Researcher: The binder covers a mostly loop-built surface of an AhpC/thiol-specific antioxidant domain protein from a Marinimicrobia bacterium.

Target: MSQALAKAHIMIVITIKATWCSVCRQHLLRIKEQLGDFEKCNVSFLVLSPGSNESVQEVKFNTDFPFPFIPDQNFSIAKKLDLILSLEEIMPAIVILNEDLSIKWMREGRNVLNFGDADLKEYLGCENWI

Starting antibody Fv: VH: EVQLVESGGGLVQPGKSLKLSCEASGFDIDSAMMHWVRQAPGRGLESVAYIIGDGGSIKYADAVKGRFTVSRDNAKNLLFLQMNILKSEDTAMYYCARLRSSKSYWGQGTMVTVSS VL: DIQMTQSPSSLPASLGDRVTINCQASQDIGDLLNWYQQKPGKAPKLLIYYADKLADGVPSRFSGSGSGRDSSFTISSLESEDIGSYYCQQFYLSFFTFGPGTKLEIK

Predicted complex (target, then binder):
Amino acid sequence: MSQALAKAHIMIVITIKATWCSVCRQHLLRIKEQLGDFEKCNVSFLVLSPGSNESVQEVKFNTDFPFPFIPDQNFSIAKKLDLILSLEEIMPAIVILNEDLSIKWMREGRNVLNFGDADLKEYLGCENWI
Amino acid sequence: EVQLVESGGGLVQPGKSLKLSCEASGFDIDSAMMHWVRQAPGRGLESVAYIIGDGGSIKYADAVKGRFTVSRDNAKNLLFLQMNILKSEDTAMYYCARLRSSKSYWGQGTMVTVSS
Amino acid sequence: DIQMTQSPSSLPASLGDRVTINCQASQDIGDLLNWYQQKPGKAPKLLIYYADKLADGVPSRFSGSGSGRDSSFTISSLESEDIGSYYCQQFYLSFFTFGPGTKLEIK
């Protein structure tokens, strides 16, 4: 079998700043457009967001992003990742976790010119990137 | 290395305007939560405004609301504070800061003196 | 907005003293509180985050504690380089606010 088939499953956490963040929604849509590329790397995604279950599910609905969304209402996960800005907002980031849930790689921040997805692809090093 | 460098301070008459600049290096301001914090001579620290890059969240202290405007030039990594209708109470050292729970980066400050 | 208060406002102390500064918030802020040191003529420097965690490179003689409305900051044995002003700061709401400061002086 190829080395790609032997590769361990990789969990990628996308944090969004807040449920009202339009750039965060654009980021999810941009990753969604690239899911064919990411499937070659045996990865899955998880979205972490402050806010209520209802407002977080609204983001999932509006983006149709096909992975689980976790409302981190008490900020327990964001605090462990050191991503709290305030009770209202967390630092947007891309996080790769090891199987024991320790941080393998993290890229903080994004903007309309750099969503961090190119950095993620470079780190993953999948042979199928074009 | 993270650095923040403010400029644009000076002596100005009440009712006039002044624009402060902050040049950031070592990180991109467009994805950060950036702050203007001021300190009147011999006084404590007072938050003036913040801006969060990727969502457009902006907030001002009540004392400056309607008179001050924060903005940024993401391509040049610059943060600005436009100060209109200046009052003597606005006299202070103005700091540009990136404040985060586990990390804090401050510039050296730029002095604004509002005096007739 | 969340109002922050500090006591004492001025604190003369001797080298080697244990120094404690108190901070109160106008509402419950959990442990979303920082402590800053500002030496004369310098910008503030982060010492403590999340009420009780030391920032990188900060000596272990500094510590913090507290949750809810009440927090404290302690220097276990005062050194001459510790002269300056100390500020608590809440980050429970996105509009951060600072305590009025405590000026620490060698007597």
């Amino acid at each position: 079998m190829s080395q790609a088939l032997a590769k361990a499953h990789i969990m990628i956490v996308i944090t969004i700043k807040a449920t009202w963040c339009s750039v965060c929604r654009q980021h999810l849509l941009r990753i969604k457009e690239q899911l064919g590329d990411f499937e070659k790397c045996n990865v899955s995604f998880l979205v972490l967001s402050p806010g209520s279950n209802e407002s977080v599910q609204e983001v999932k609905f509006n983006t149709d992003f096909p992975f689980p969304f976790i409302p981190d209402q008490n900020f327990s996960i964001a605090k462990k990742l050191d991503l709290i800005l305030s009770l209202e907002e967390i630092m947007p980031a891309i996080v790769i976790l090891n199987e024991d849930l320790s941080i393998k790689w993290m890229r903080e921040g994004r903007n309309v010119l750099n969503f961090g997805d190119a950095d993620l692809k470079e780190y993953l090093g999948c042979e199928n990137w074009i | 290395e993270v650095q923040l460098v403010e400029s644009g301070g000076g002596l100005v008459q009440p009712g006039k305007s002044l624009k402060l600049s902050c040049e950031a290096s070592g990180f991109d301001i467009d994805s950060a939560m950036m702050h203007w914090v001021r300190q009147a001579p011999g006084r404590g620290l007072e938050s003036v405004a913040y801006i969060i890059g990727d969502g457009g969240s902006i907030k001002y202290a009540d004392a400056v609301k309607g008179r001050f405007t924060v903005s940024r030039d993401n391509a040049k990594n610059l943060l600005f504070l436009q100060m209109n209708i200046l009052k003597s109470e606005d006299t202070a050292m103005y700091y540009c800061a990136r404040l985060r729970s586990s990390k804090s980066y401050w510039g050296q400050g730029t002095m604004v003196t509002v005096s007739s | 907005d969340i109002q922050m208060t500090q006591s004492p406002s001025s604190l003369p102390a001797s080298l080697g003293d244990r120094v404690t500064i108190n901070c109160q918030a106008s509402q419950d802020i959990g442990d979303l509180l920082n402590w800053y040191q500002q030496k004369p003529g310098k910008a503030p420097k982060l010492l403590i985050y999340y009420a009780d965690k030391l920032a990188d490179g900060v000596p272990s003689r500094f510590s913090g504690s507290g949750s809810g409305r009440d927090s404290s900051f302690t220097i276990s044995s005062l050194e001459s380089e510790d002269i300056g002003s100390y500020y608590c700061q809440q980050f429970y709401l996105s509009f951060f606010t600072f305590g009025p400061g405590t000026k620490l002086e060698i007597k």

Modeller: The heavy chain meets Lys17, Asp82, Leu85 and Glu108 to Asn111; the light chain meets Lys79, Ile84 and Ser86 to Glu89. Numbering is sequential along each chain, and residues without a chain label are the target's. All structures and binding changes here are computed predictions, not observations.

Researcher: Would dropping the mutant with heavy-chain Ser102→Gln and light-chain Phe91→Asn and Ser94→Leu mean missing a better binder?

Modeller: No, predicted binding declines sharply. The original residues hydrogen-bond to Asp82, pack on Ile84, and hydrogen-bond to Ser86, Glu88 and Glu89, respectively. The mutant cannot be placed reliably, so the cause is uncertain.

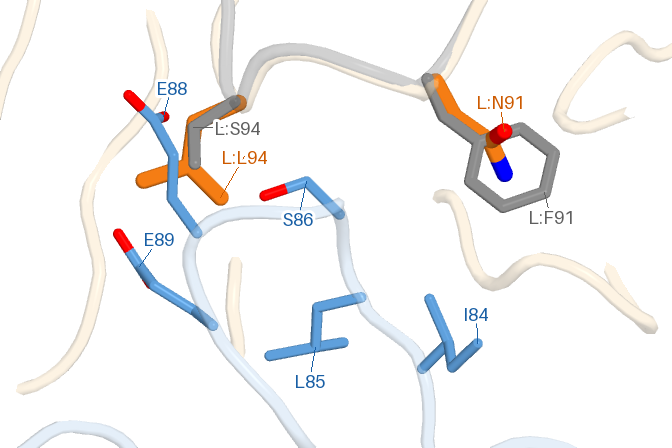
Light-chain Ser94→Leu and Phe91→Asn overlaid on the earlier pose near Ile84, Ser86, Glu88 and Glu89, with old side chains gray, new ones orange and target residues blue. Only one of the repeated predictions is pictured each time, with dashes for its possible hydrogen bonds; some don't hold up in repeat predictions, and the text doesn't count them.

Researcher: Suppose light-chain Tyr92→Trp and Leu93→Val were present. Would the binder be poorer?

Modeller: Yes, the prediction is poorer. The tyrosine holds Leu87 by packing and a backbone hydrogen bond, while the leucine grazes Ser86 and Glu88. No dependable pose shows what replaces this.

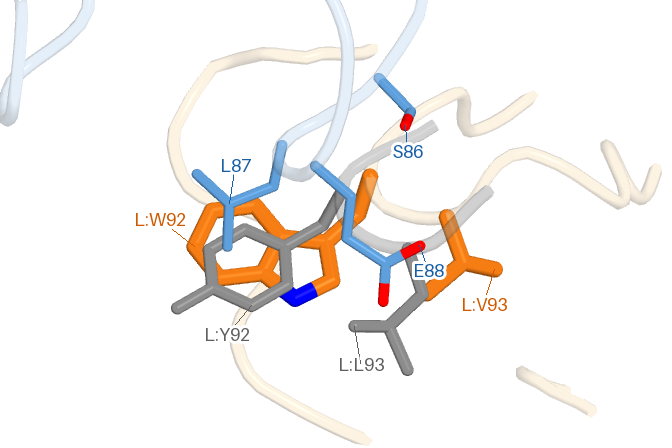
Light-chain Tyr92→Trp and Leu93→Val beside Ser86, Leu87 and Glu88.

Researcher: Do heavy-chain Ile52→Phe and Ser102→Gly favour binding or disfavour it?

Modeller: They strongly disfavour it in the model. The isoleucine only brushes Glu89, whereas the serine hydrogen-bonds to Asp82. Glycine has no hydroxyl to offer, but the mutant's placement is uncertain.

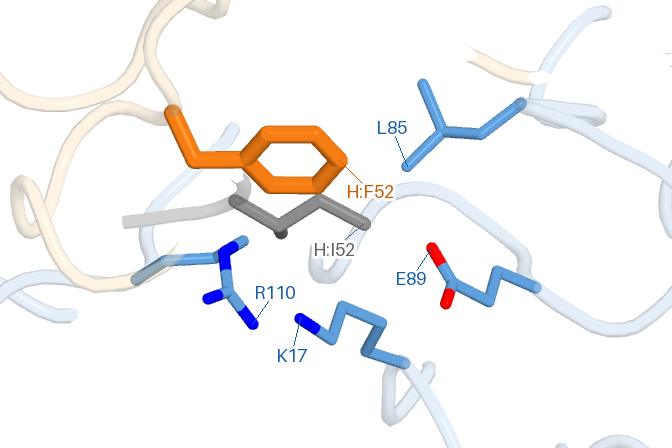
Heavy-chain Ile52→Phe near Lys17, Leu85 and Glu89.

Researcher: What do heavy-chain Ser31→Asn and Ile52→Phe do to the strength of the complex?

Modeller: They are predicted to strengthen it greatly, making this the running best. Asparagine keeps the packing on Gly109 and Arg110 and adds a hydrogen bond to the Arg110 backbone. Phenylalanine reaches Lys17, Leu85 and Pro92, plausibly burying more nonpolar surface. That casts suspicion on the previous mutant's glycine.

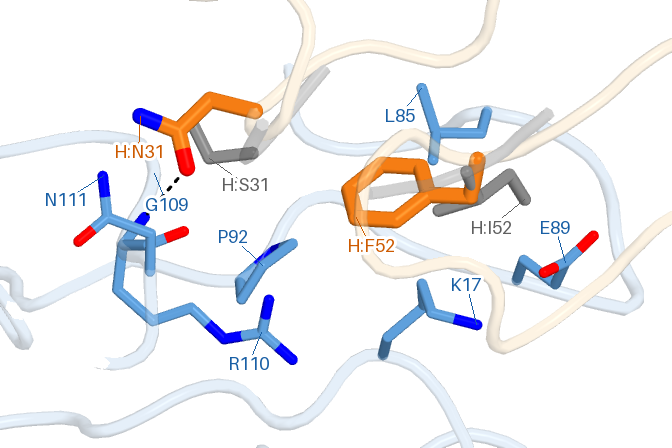
Heavy-chain Ser31→Asn and Ile52→Phe with Lys17, Leu85, Pro92, Gly109 and Arg110.

Researcher: Tell me whether heavy-chain Asp54→Trp with light-chain Tyr50→Thr gains or loses affinity.

Modeller: It loses much predicted affinity. In the running best, the aspartate touches Val23 and pairs with Arg110, and the tyrosine lies against Lys79. Losing the charge or the ring could matter, but no trustworthy pose emerges.

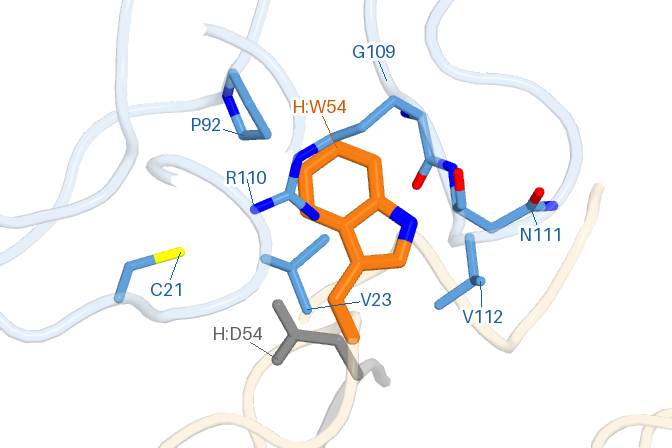
Heavy-chain Asp54→Trp overlaid on the earlier pose near Val23 and Arg110.

Researcher: I'm tempted to drop heavy-chain Asp30→Gln and Lys103→Arg with light-chain Phe96→Tyr. Would I miss a better binder?

Modeller: Yes, keep it; predicted binding improves, and it becomes the running best. Glutamine retains the hydrogen bond to Asn111. Arginine forms a salt bridge with Glu108, where lysine had no lasting contact. Tyrosine turns a glancing touch on Leu85 into a hydrogen bond to its backbone. The credit cannot be divided.

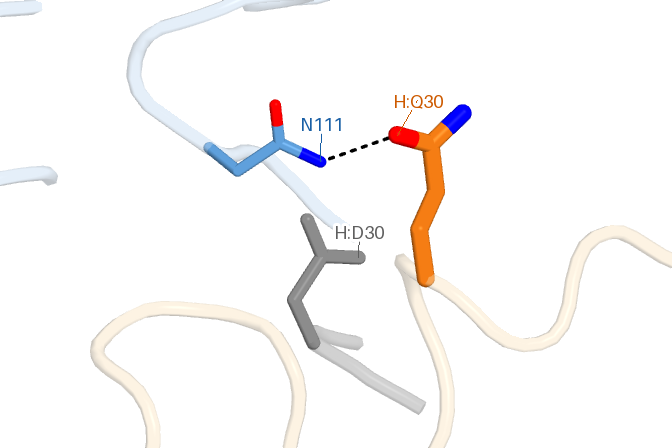
Heavy-chain Asp30→Gln beside Asn111.

Researcher: With heavy-chain Gly55→Asp and light-chain Gly30→Arg, would the binder be poorer?

Modeller: No, the model expects a better one, our new running best. Neither glycine makes steady contact. Aspartate packs on Trp20 and takes over the Lys17 salt bridge from heavy-chain Asp54, while arginine hydrogen-bonds to the Asn74 backbone. Together they seem to widen the grip.

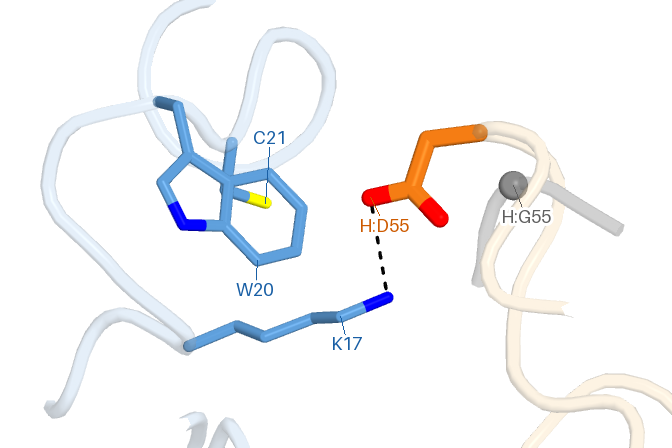
Heavy-chain Gly55→Asp near Lys17 and Trp20.

Researcher: Does heavy-chain Ser102→Lys with light-chain Tyr92→Ala and Ser94→Leu favour binding or disfavour it?

Modeller: Neither, the prediction suggests. Lysine gives up the Asp82 hydrogen bond, but alanine preserves both the backbone bond and the packing with Leu87. Leucine trades serine's hydrogen bonds for packing on Leu85 and Ser86, which may compensate.

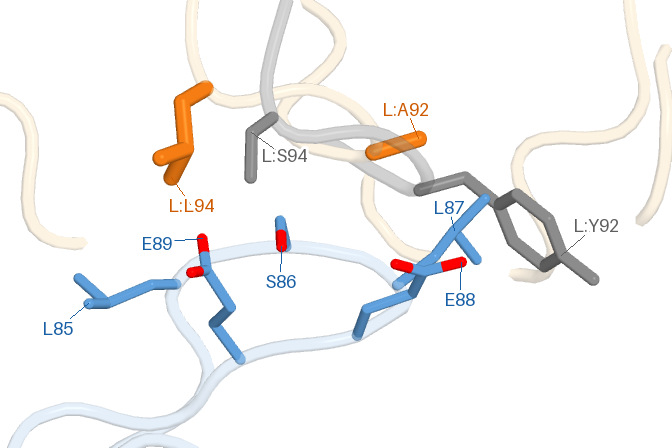
Light-chain Ser94→Leu and Tyr92→Ala along Leu85 to Glu89.

Researcher: What does heavy-chain Phe52→Asn with light-chain Ser94→Leu and Tyr96→Arg do to the complex?

Modeller: It weakens the modelled complex greatly. Phenylalanine packs on Lys17, Leu85, Glu89, Met91 and Pro92; asparagine merely skims Lys17 and Glu89. Arginine keeps the Leu85 backbone bond, and leucine again swaps hydrogen bonds for packing, so the missing ring is the likeliest cause.

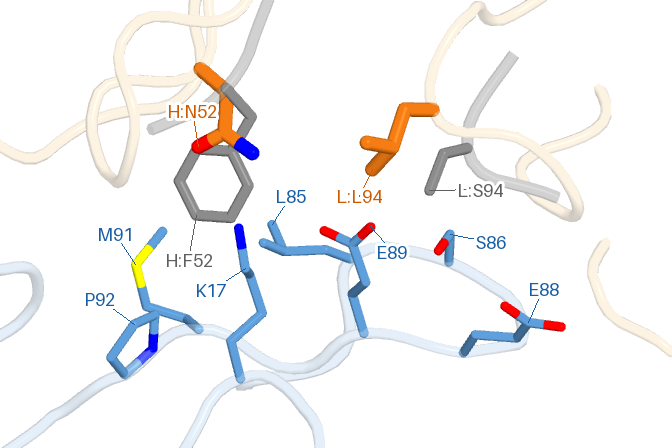
Heavy-chain Phe52→Asn and light-chain Ser94→Leu among Lys17, Leu85, Glu89, Met91 and Pro92.

Researcher: Does heavy-chain Ser101→Ala and Arg103→Gly with light-chain Asp31→Lys gain or lose affinity?

Modeller: Predicted affinity falls steeply. The replacements remove the groups that bind Asp82, Glu108 and Lys79, respectively. The new lysine might also repel Lys79, though the pose is too uncertain to tell.

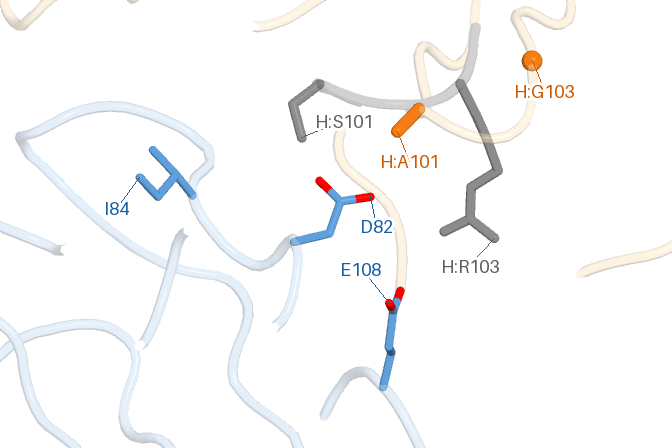
Heavy-chain Ser101→Ala and Arg103→Gly overlaid on the earlier pose near Asp82 and Glu108.

Researcher: Would dropping light-chain Tyr50→Phe, Tyr92→Met and Leu93→Tyr cost me a better binder?

Modeller: No, computed binding is far worse. Phenylalanine still packs on Lys79 and Ile84, and methionine still holds Leu87. The new tyrosine loses leucine's packing on Glu88, but such modest changes hardly explain so large a decline.

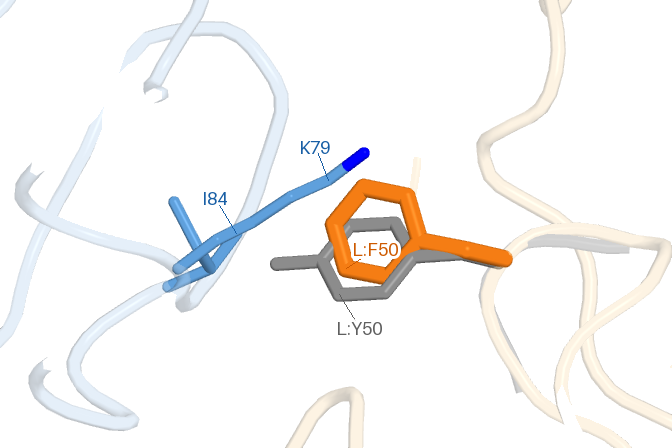
Light-chain Tyr50→Phe beside Lys79 and Ile84, with the old binder overlaid on the new pose.

Researcher: Suppose heavy-chain Ser101→Gly and Ser102→Lys were present. A poorer binder?

Modeller: Yes, poorer by prediction. Both serines hydrogen-bond to Asp82; afterwards glycine scarcely reaches it and lysine bonds through its backbone. Since this lysine was tolerated in another combination, losing heavy-chain Ser101, or both hydroxyls together, probably matters.

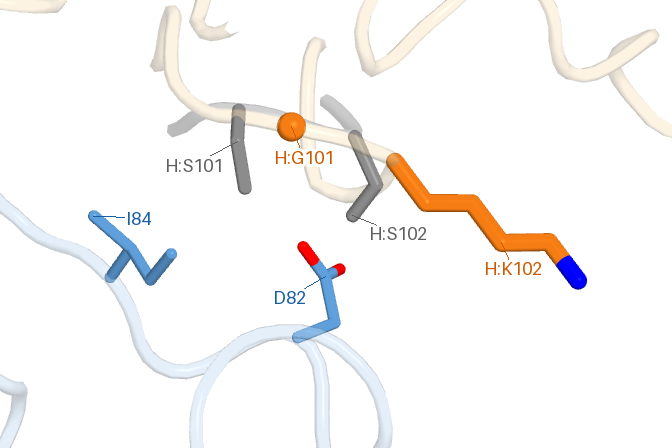
Heavy-chain Ser101→Gly and Ser102→Lys near Asp82 and Ile84.

Researcher: Do light-chain Tyr92→Ala and Ser94→Leu, on their own, favour binding or disfavour it?

Modeller: Neither, in the model. Alanine again holds Leu87, and leucine exchanges hydrogen bonds for packing on Leu85 and Ser86. This matches the earlier mutant that also carried heavy-chain Ser102→Lys, so that lysine makes little difference here.

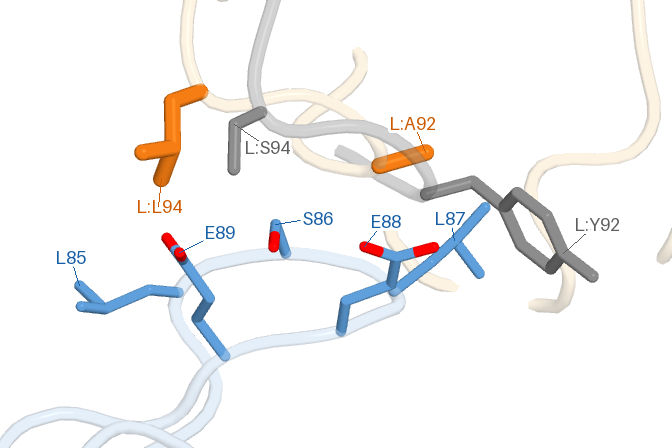
Light-chain Ser94→Leu and Tyr92→Ala beside Leu85, Ser86 and Leu87.

Researcher: What do heavy-chain Ser102→Val and light-chain Tyr92→Asn do to the complex's strength?

Modeller: They are expected to weaken it. Valine loses the Asp82 hydrogen bond. Asparagine keeps the backbone bond to Leu87 but not the packing, and light-chain Leu32 also loses Leu87. A polar side chain may suit this nonpolar neighbour poorly, though valine could contribute.

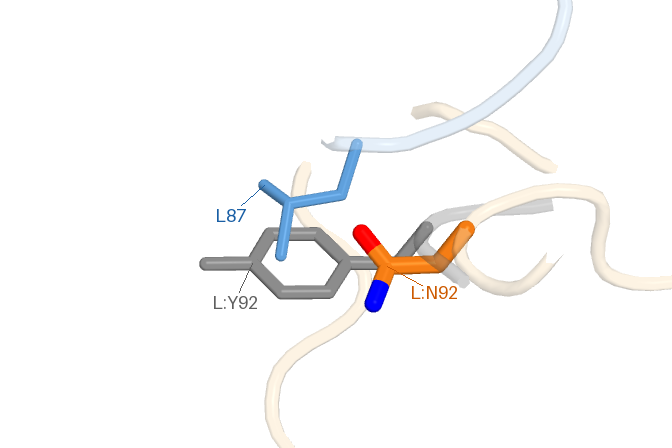
Light-chain Tyr92→Asn beside Leu87.

Researcher: Tell me whether heavy-chain Tyr50→Ser and Asp55→Glu with light-chain Asp31→Glu gains or loses affinity.

Modeller: Neither; predicted affinity is about unchanged. The tyrosine had little contact to lose, just a touch on Glu89. The heavy-chain glutamate leaves Lys17 and Trp20 for hydrogen bonds with Ser22, while the light-chain glutamate preserves the Lys79 salt bridge.

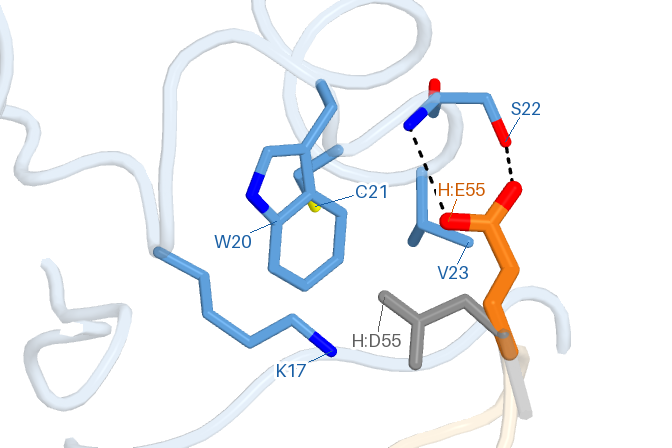
Heavy-chain Asp55→Glu near Lys17, Trp20 and Ser22.

Researcher: If I drop heavy-chain Asn31→Tyr with light-chain Tyr96→Phe, do I miss a better binder?

Modeller: No, predicted binding declines. The new tyrosine gives up asparagine's hydrogen bond to Asn111, but bonds to Arg107 and Asn114 and packs more widely. Phenylalanine lacks the hydroxyl that binds the Leu85 backbone, a loss that may outweigh those additions.

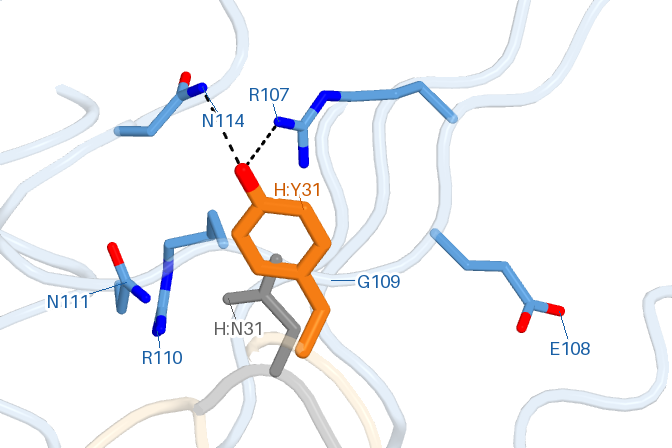
Heavy-chain Asn31→Tyr among Arg107, Gly109, Arg110, Asn111 and Asn114.

Researcher: Would heavy-chain Asp55→Trp and Arg100→Thr make a poorer binder?

Modeller: Yes, the model says so. Tryptophan loses Lys17 and Trp20 without finding a steady partner. Threonine packs on Leu85 but forfeits arginine's Glu108 salt bridge and its bond to the Asp82 backbone. Either lost charge could be responsible.

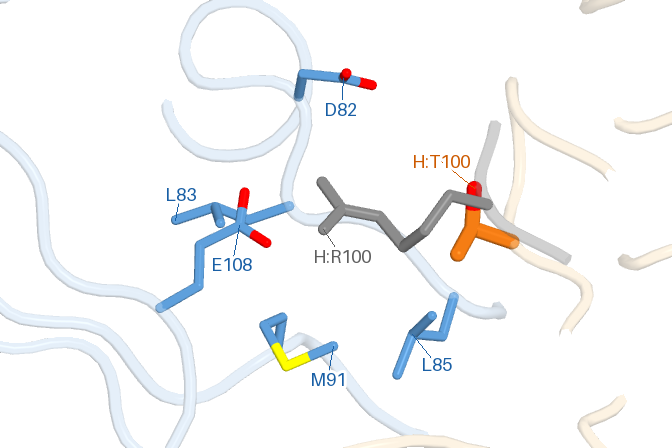
Heavy-chain Arg100→Thr near Asp82, Leu85 and Glu108.

Researcher: Which design is best overall?

Modeller: The one carrying heavy-chain Asp30→Gln, Ser31→Asn, Ile52→Phe, Gly55→Asp and Lys103→Arg with light-chain Gly30→Arg and Phe96→Tyr. Its interface is confidently modelled, and it is predicted to bind far better than the start.

Final sequences: VH: EVQLVESGGGLVQPGKSLKLSCEASGFDIQNAMMHWVRQAPGRGLESVAYIFGDDGSIKYADAVKGRFTVSRDNAKNLLFLQMNILKSEDTAMYYCARLRSSRSYWGQGTMVTVSS VL: DIQMTQSPSSLPASLGDRVTINCQASQDIRDLLNWYQQKPGKAPKLLIYYADKLADGVPSRFSGSGSGRDSSFTISSLESEDIGSYYCQQFYLSFYTFGPGTKLEIK

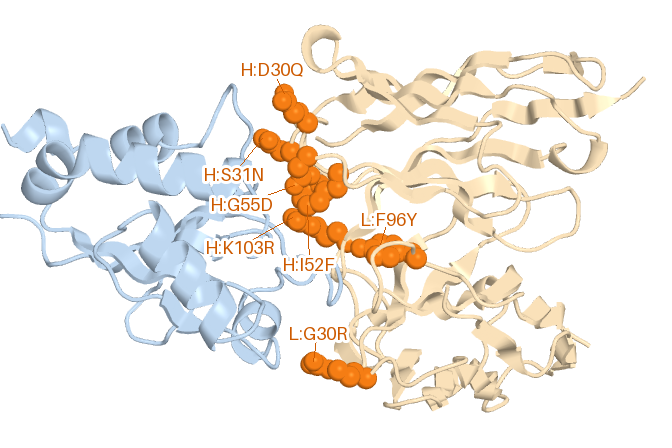
The whole final complex, with the target pale blue, the binder pale orange and changed side chains as orange spheres.

Researcher: What does this target want from a binder?

Modeller: The predictions favour an aromatic ring at heavy-chain 52 against Leu85, Met91 and Pro92, surrounded by complementary charges: arginines at heavy-chain 100 and 103 for Glu108, and acids at heavy-chain 55 near Lys17 and light-chain 31 near Lys79. They also favour serines facing Asp82, especially heavy-chain 101, amides at heavy-chain 30 and 31 beside Asn111, light-chain Arg30 reaching Asn74, and light-chain Tyr96 for the Leu85 backbone. Light-chain Tyr50 and Phe91 cover Ile84, while light-chain 92 and 94 tolerate alanine and leucine together.

Although the replacements come in combinations, the predictions argue against shrinking heavy-chain Phe52, stripping those charges, putting glycine opposite Asp82, or placing tryptophan at heavy-chain 54 or 55 or light-chain 92.